Tuning a minibinder against Mini-ribonuclease 3

The target is Mini-ribonuclease 3, an RNA-processing enzyme. Its site is a mostly helical surface with a short loop, where leucines, a proline and a valine lie among glutamines and glutamates.

Target sequence: MNESEKIDPRELSPLALAFVGDSVLELLVRQRLVEHHRLSAGKLNAEKVKYVSAKAQFREEQLLEPLFTEDELAVFKRGRNASKASVAKHASPEEYRASTGFECLLGWLYLNGQLERVHQLFEVLWQQFDPDQK

Starting binder, 71 residues in three helices: SRREIEATTADSVEGLARAMESWSRKQLKESARTASRKAGIPVDPDAMNNDELKEAIKEAYAVVLRRQLAQ

Folding the sequences together gives this model.
Amino acid sequence: MNESEKIDPRELSPLALAFVGDSVLELLVRQRLVEHHRLSAGKLNAEKVKYVSAKAQFREEQLLEPLFTEDELAVFKRGRNASKASVAKHASPEEYRASTGFECLLGWLYLNGQLERVHQLFEVLWQQFDPDQK
Amino acid sequence: SRREIEATTADSVEGLARAMESWSRKQLKESARTASRKAGIPVDPDAMNNDELKEAIKEAYAVVLRRQLAQ
Repeated sequence: MNESEKIDPRELSPLALAFVGDSVLELLVRQRLVEHHRLSAGKLNAEKVKYVSAKAQFREEQLLEPLFTEDELAVFKRGRNASKASVAKHASPEEYRASTGFECLLGWLYLNGQLERVHQLFEVLWQQFDPDQK
Repeated sequence: SRREIEATTADSVEGLARAMESWSRKQLKESARTASRKAGIPVDPDAMNNDELKEAIKEAYAVVLRRQLAQ
């Protein structure tokens, strides 16, 4: 493969970055759940949904946002601002836009080679976020 | 309730402290600037060692989180 054929992550749209980030977050949640719980596949899926919904991601982003570097905050805001009116029936427009921004940041960090930072932010999220807290 | 807010804040700060053990100096300085600006607490990250940065981040984070939970 020729490296000149890959698109620089800095040139990807925020929504393309969020497309990747959605999978990054889901993978990390799924990994952590199976490593720490002996649950059936159905129960694992039910628990996973509690972390990856747009409403959950809004709460997760709020817990992490004070810690974003200036570059990270800029990427998050670009993703949030690129999101249009919400089409999700279980989340407000604000929640949906914030979740898109969060996924945009995770996708950017991953594609930009900052996987250690992704894991660092995920660890903070995992230590703080209670999916059953209202 | 204020008891729930303080308990949640304390737990979150503790988790943040554990996570920050692996952060680079660059990340600590950037995070301190962001969190402290939001909290309204002045910092001079270039004049602070990593332990001082972590303490500033925890203090600022707790202020911002309390505000968010009280809303």

Every structure and outcome here is a computed prediction, and nothing has been measured. Each mutant is compared with the baseline, the best design so far.

Problem: After L16I, how well does the binder bind?

Solution: Less well, by prediction. In helix 1, the binder's Leu16 rests against target Val124, whereas isoleucine meets target Leu67 and Gln128. Binder Ser12 also loses its backbone hydrogen bond to that glutamine. Branching nearer the backbone may alter how the helix sits.

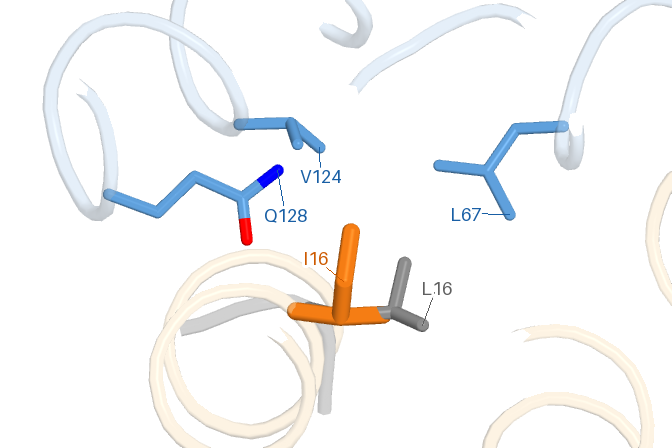
L16I beside target Leu67, Val124 and Gln128, with the old side chain gray, the new one orange and target residues blue. Throughout, dashed lines are the polar contacts of just the one model drawn; the text counts only contacts that most of the models share.

Problem: Is the W23N+K38W mutant a better binder than the baseline?

Solution: No, it is predicted to be far poorer. The binder's loop residue Trp23 covers target Gln120 and Val124, while its Lys38, in helix 2, forms a salt bridge with target Glu65 and leans on Pro66. The mutant cannot be placed reliably. Losing the ring, the charge or both could be responsible.

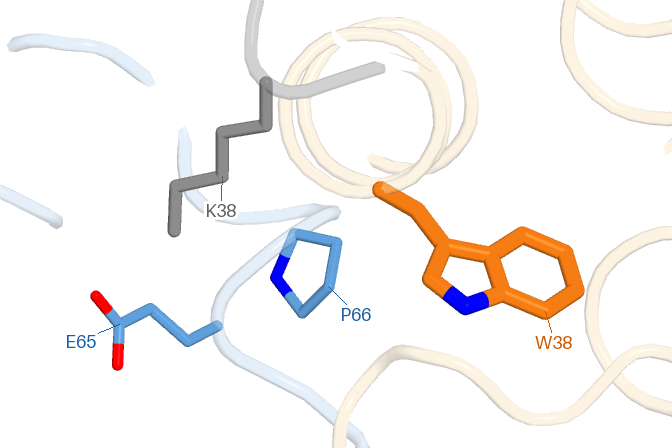
K38W laid onto the earlier pose, near target Glu65 and Pro66.

Problem: Would A19W+A35W help or hurt the interaction?

Solution: It is expected to hurt badly. Binder Ala19 touches target Val124, and binder Ala35 shares a backbone hydrogen bond with target Pro66. No dependable pose emerges with the tryptophans, perhaps because at least one of these close approaches lacks room.

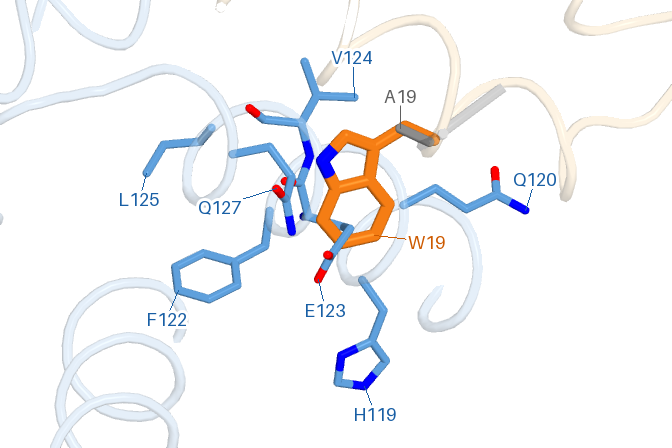
A19W laid onto the earlier pose, among target residues including Gln120, Glu123 and Val124.

Problem: Does R3E+R18S make the binder weaker?

Solution: No, predicted binding is stronger, and this becomes the baseline. Both mutations lie in helix 1. Position 3 has no steady target contact either way, and Ser18 only grazes target Gln127, to which Arg18 was hydrogen-bonded. Binder Thr34 gains contact with target Pro66. These contacts do not readily explain the gain, and neither mutation can be credited alone.

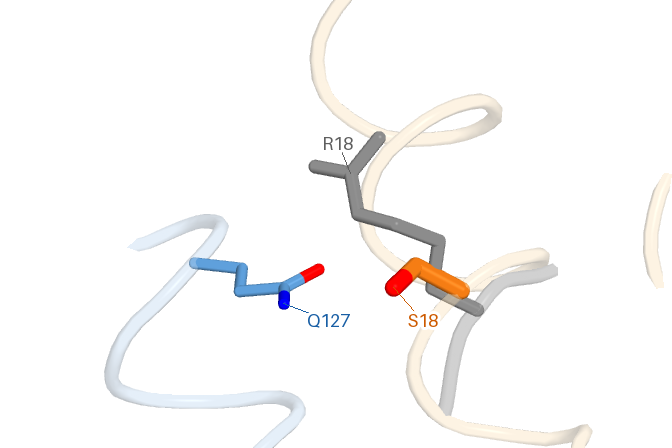
R18S beside target Gln127.

Problem: How does binding fare after L65E?

Solution: Far worse, in the prediction. Either side chain at this helix 3 position merely brushes target Leu63. Yet binder Ser12 loses its packing against target Gln128, and binder Gln68 its hydrogen bond to the backbone of target Gln62. A charge beside a nonpolar patch may unsettle the helices.

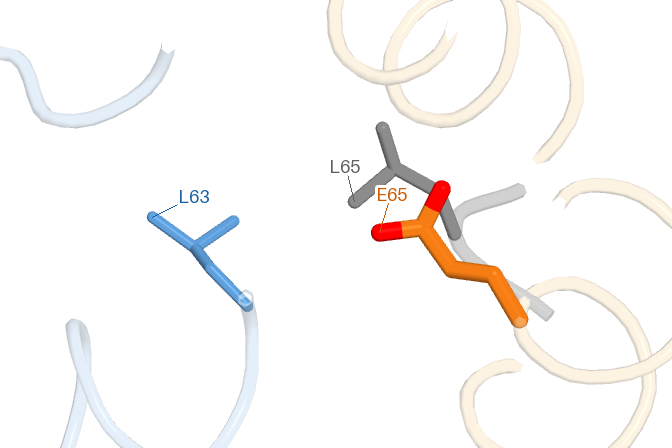
L65E beside target Leu63.

Problem: Does W23L+I57W improve on the baseline?

Solution: No, computed binding is much poorer, with no trustworthy pose. In the baseline, binder Trp23 lies against target Leu67 and Gln120, and binder Ile57, in helix 3, just reaches that leucine. Shrinking one may leave a gap, and enlarging the other may cause crowding, but the effects cannot be separated.

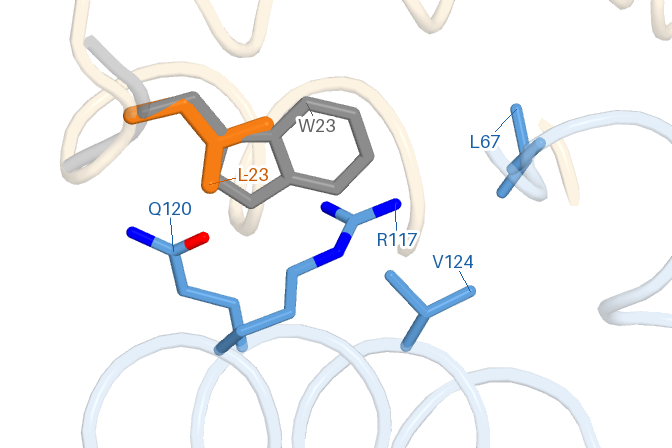
W23L laid onto the earlier pose, near target Leu67, Arg117, Gln120 and Val124.

Problem: Would T34N help or hurt?

Solution: It is predicted to help greatly, and becomes the baseline. In helix 2, binder Thr34 hydrogen-bonds to the backbone of target Phe68. Asparagine bonds to the backbones of target Glu65, Pro66 and Phe68, still resting on the proline. Its amide, both donor and acceptor, seems well suited to this exposed backbone. The gain comes although binder Arg37 loses its salt bridge to target Glu70, whose backbone now bonds to binder Glu30.

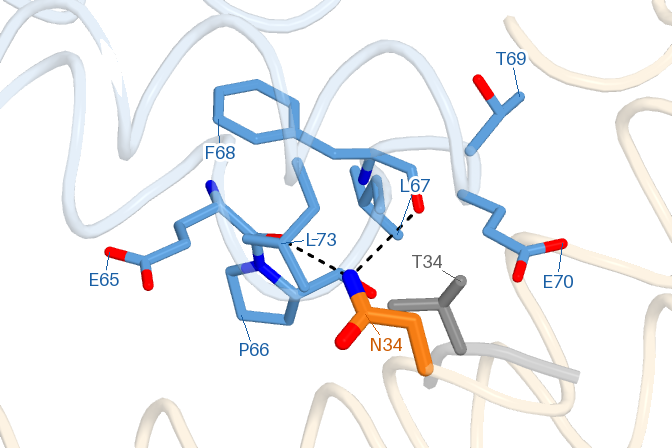
T34N beside target residues including Glu65, Pro66 and Phe68.

Problem: Does L69M weaken binding?

Solution: No, predicted binding is about equal, so the baseline stays. Neither leucine nor methionine at this position in the binder's helix 3 makes steady contact with the target, which probably explains the indifference.

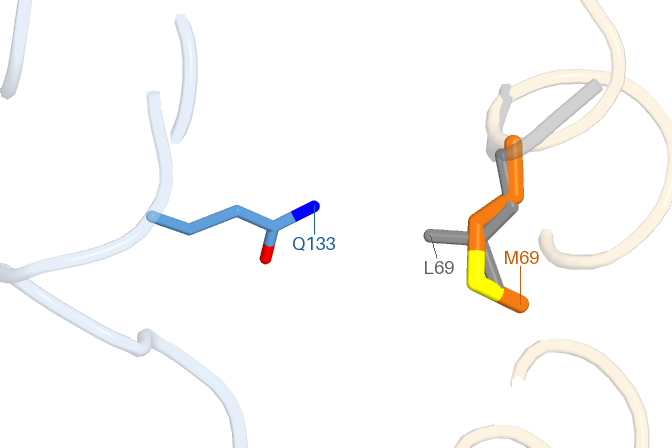
L69M shown with target Gln133.

Problem: After Y61E, how well does the binder bind?

Solution: Far less well, by prediction, and its placement becomes uncertain. Binder Tyr61, in helix 3, nestles against target Leu63, Pro66, Leu67 and Gln128 and hydrogen-bonds to the backbone of that Leu63. Glutamate removes the ring and would put a charge in a largely nonpolar patch.

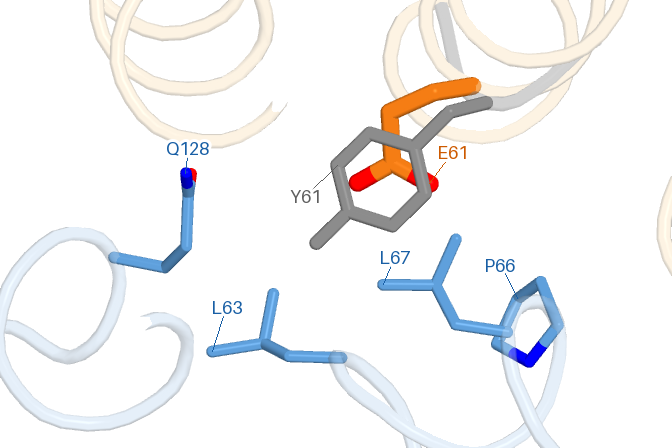
Y61E laid onto the earlier pose, near target Leu63, Pro66, Leu67 and Gln128.

Problem: Is Q27D+Y61I a better binder than the baseline?

Solution: No, it is modelled as far poorer, without a reliable pose. Binder Gln27, in helix 2, touches target Thr69 and hydrogen-bonds to target Gln120. Aspartate is shorter and charged, while isoleucine lacks the tyrosine's reach and hydroxyl. Either could contribute.

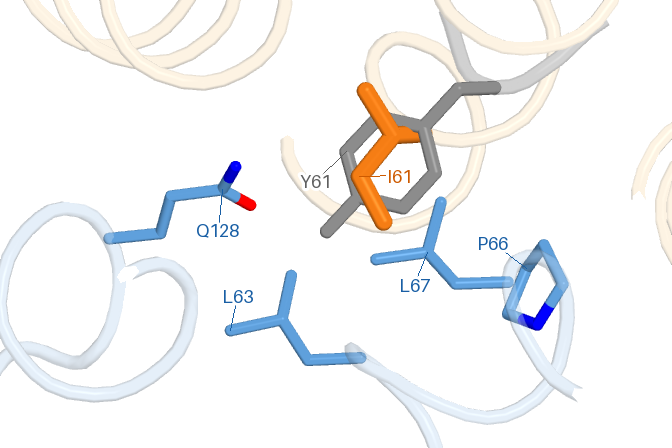
Y61I beside target Leu63, Pro66, Leu67 and Gln128.

Problem: Would E30V+Y61L help or hurt?

Solution: It is predicted to hurt severely, leaving no convincing pose. Binder Glu30 rests on target Thr69 and bonds to the backbone of target Glu70, despite their like charges. Valine would remove both the repulsion and the side chain's bonding ability. Leucine at binder position 61 may be greasy enough but too short, though this pair cannot settle that.

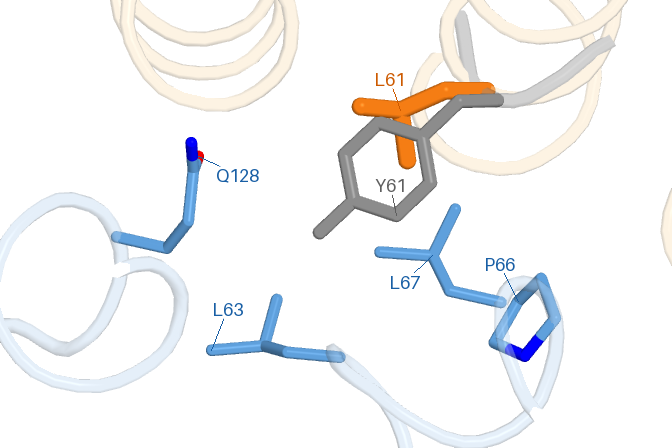
Y61L laid onto the earlier pose, near target Leu63, Pro66, Leu67 and Gln128.

Problem: Does G15E give a weaker binder?

Solution: No, just an equivalent one by prediction, and it is not kept. In helix 1, binder Gly15 hardly reaches target Gln127, whereas glutamate lies against it. An extra touch on this polar residue apparently adds little.

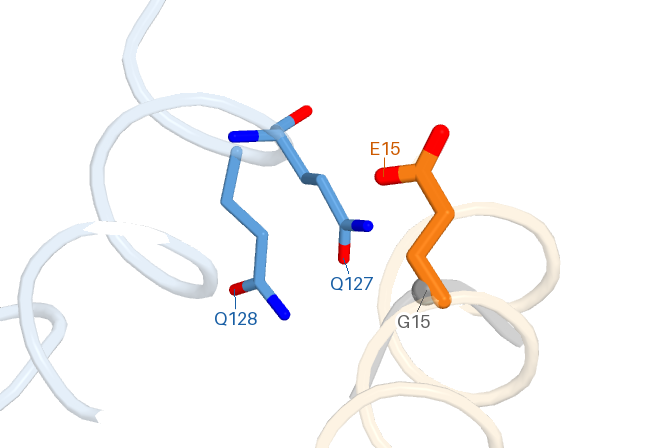
G15E beside target Gln127 and Gln128.

Problem: What happens to binding after A35D?

Solution: It is expected to weaken. Binder Ala35, in helix 2, sits against target Pro66 with a backbone hydrogen bond between them. Aspartate only skims target Pro66 and Leu67, and the pose shifts: helix 1 gains contacts, but binder Trp23 leaves target Leu67. This snug spot probably accommodates a larger, charged group poorly.

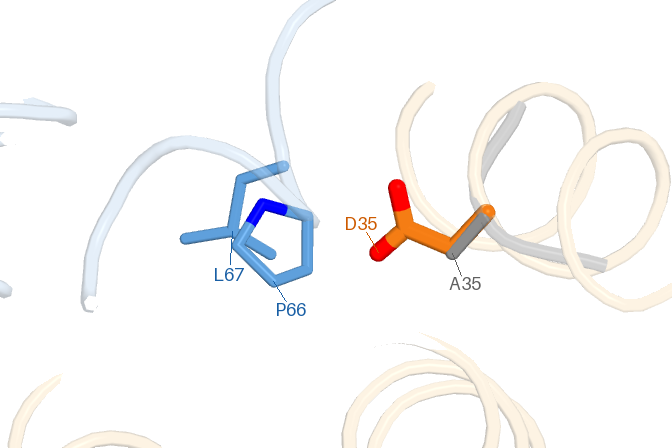
A35D near target Pro66 and Leu67, with the old binder laid onto the new pose.

Problem: Is the Y61F mutant the better binder?

Solution: No, it is computed to be poorer. Phenylalanine keeps contact with target Leu63 and Leu67 but loses the backbone hydrogen bond and the packing against target Pro66 and Gln128. Since only the hydroxyl is removed, that group likely holds the ring in place.

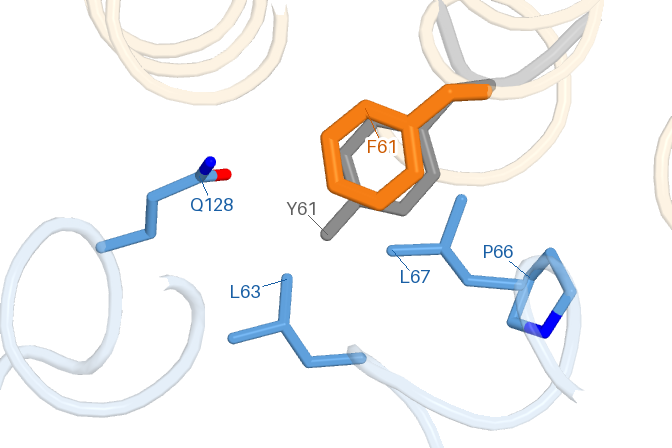
Y61F beside target Leu63, Pro66, Leu67 and Gln128.

Problem: Would E30D+Y61W help or hurt?

Solution: It hurts predicted binding greatly. Binder Asp30 stays near the like charge of target Glu70 but loses the bond to its backbone. Binder Trp61 still meets target Leu63, Leu67 and Gln128, without the tyrosine's hydrogen bond or proline contact. Each mutation costs a bond, so both may matter.

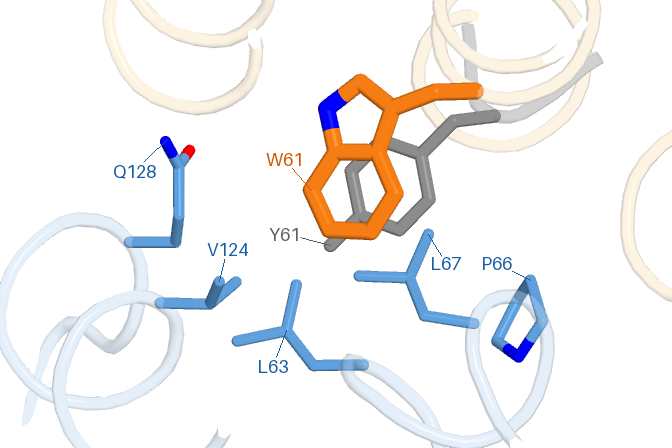
Y61W beside target Leu63, Pro66, Leu67, Val124 and Gln128.

Problem: Does S31A+N34T make the binder weaker?

Solution: No, it is predicted to be on par, and the baseline stays. Binder Ser31 bonds to the backbone of target Leu67, whereas alanine makes no steady contact. Binder Thr34 trades the asparagine's backbone bonds for a touch on target Thr69. Given the earlier gain from T34N, why no loss? The pose shifts, bringing binder Ser18 against target Gln127 and binder Ala19 against target Glu123 and Val124, which may compensate.

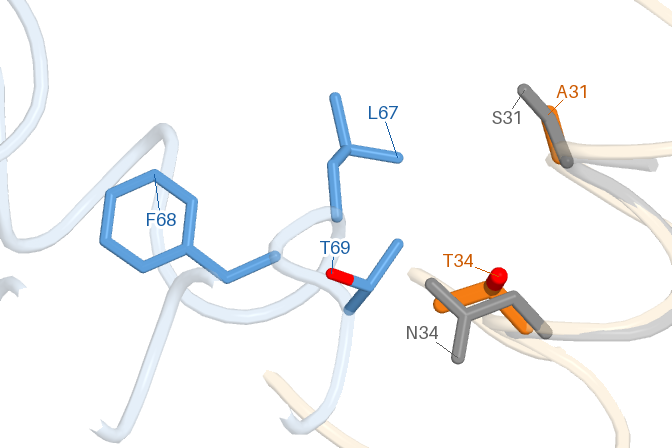
S31A+N34T near target Leu67, Phe68 and Thr69, with the old binder laid onto the new pose.

The best design overall carries R3E+R18S+T34N. It is predicted to bind far better than the start, with a confidently modelled interface.

Final sequence: SREEIEATTADSVEGLASAMESWSRKQLKESARNASRKAGIPVDPDAMNNDELKEAIKEAYAVVLRRQLAQ

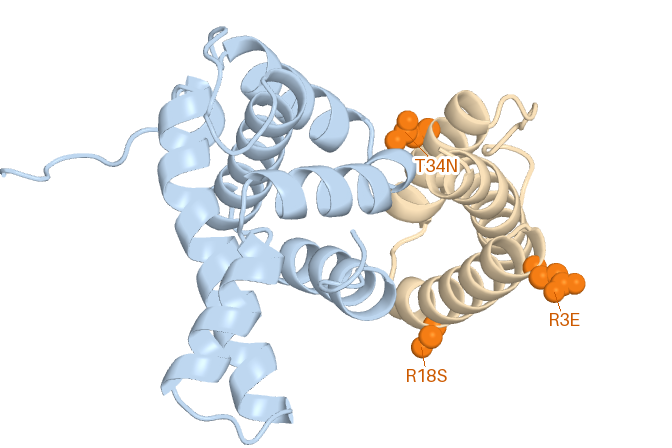
The final complex, with the target pale blue, the binder pale orange and side chains that differ from the start as orange spheres.

So what does this target want? The predictions favor covering its Leu63, Pro66 and Leu67 while hydrogen-bonding to the backbone around them. On the binder, that means tyrosine at 61, with both ring and hydroxyl, and asparagine at 34, although threonine paired with Ala31 does about as well in a shifted pose. They also favor a small alanine at 35 and leucines at 16 and 65.

The binder's aromatic Trp23, polar Gln27 and Glu30, and positive Lys38 look worth keeping, though each is changed only alongside another mutation. Glu3 and Ser18 are likewise favored only as a pair, while the mutations at 15 and 69 make little difference. The predictions argue against acidic side chains at binder positions 35, 61 and 65 and, less certainly, against adding tryptophans where the fit is already close.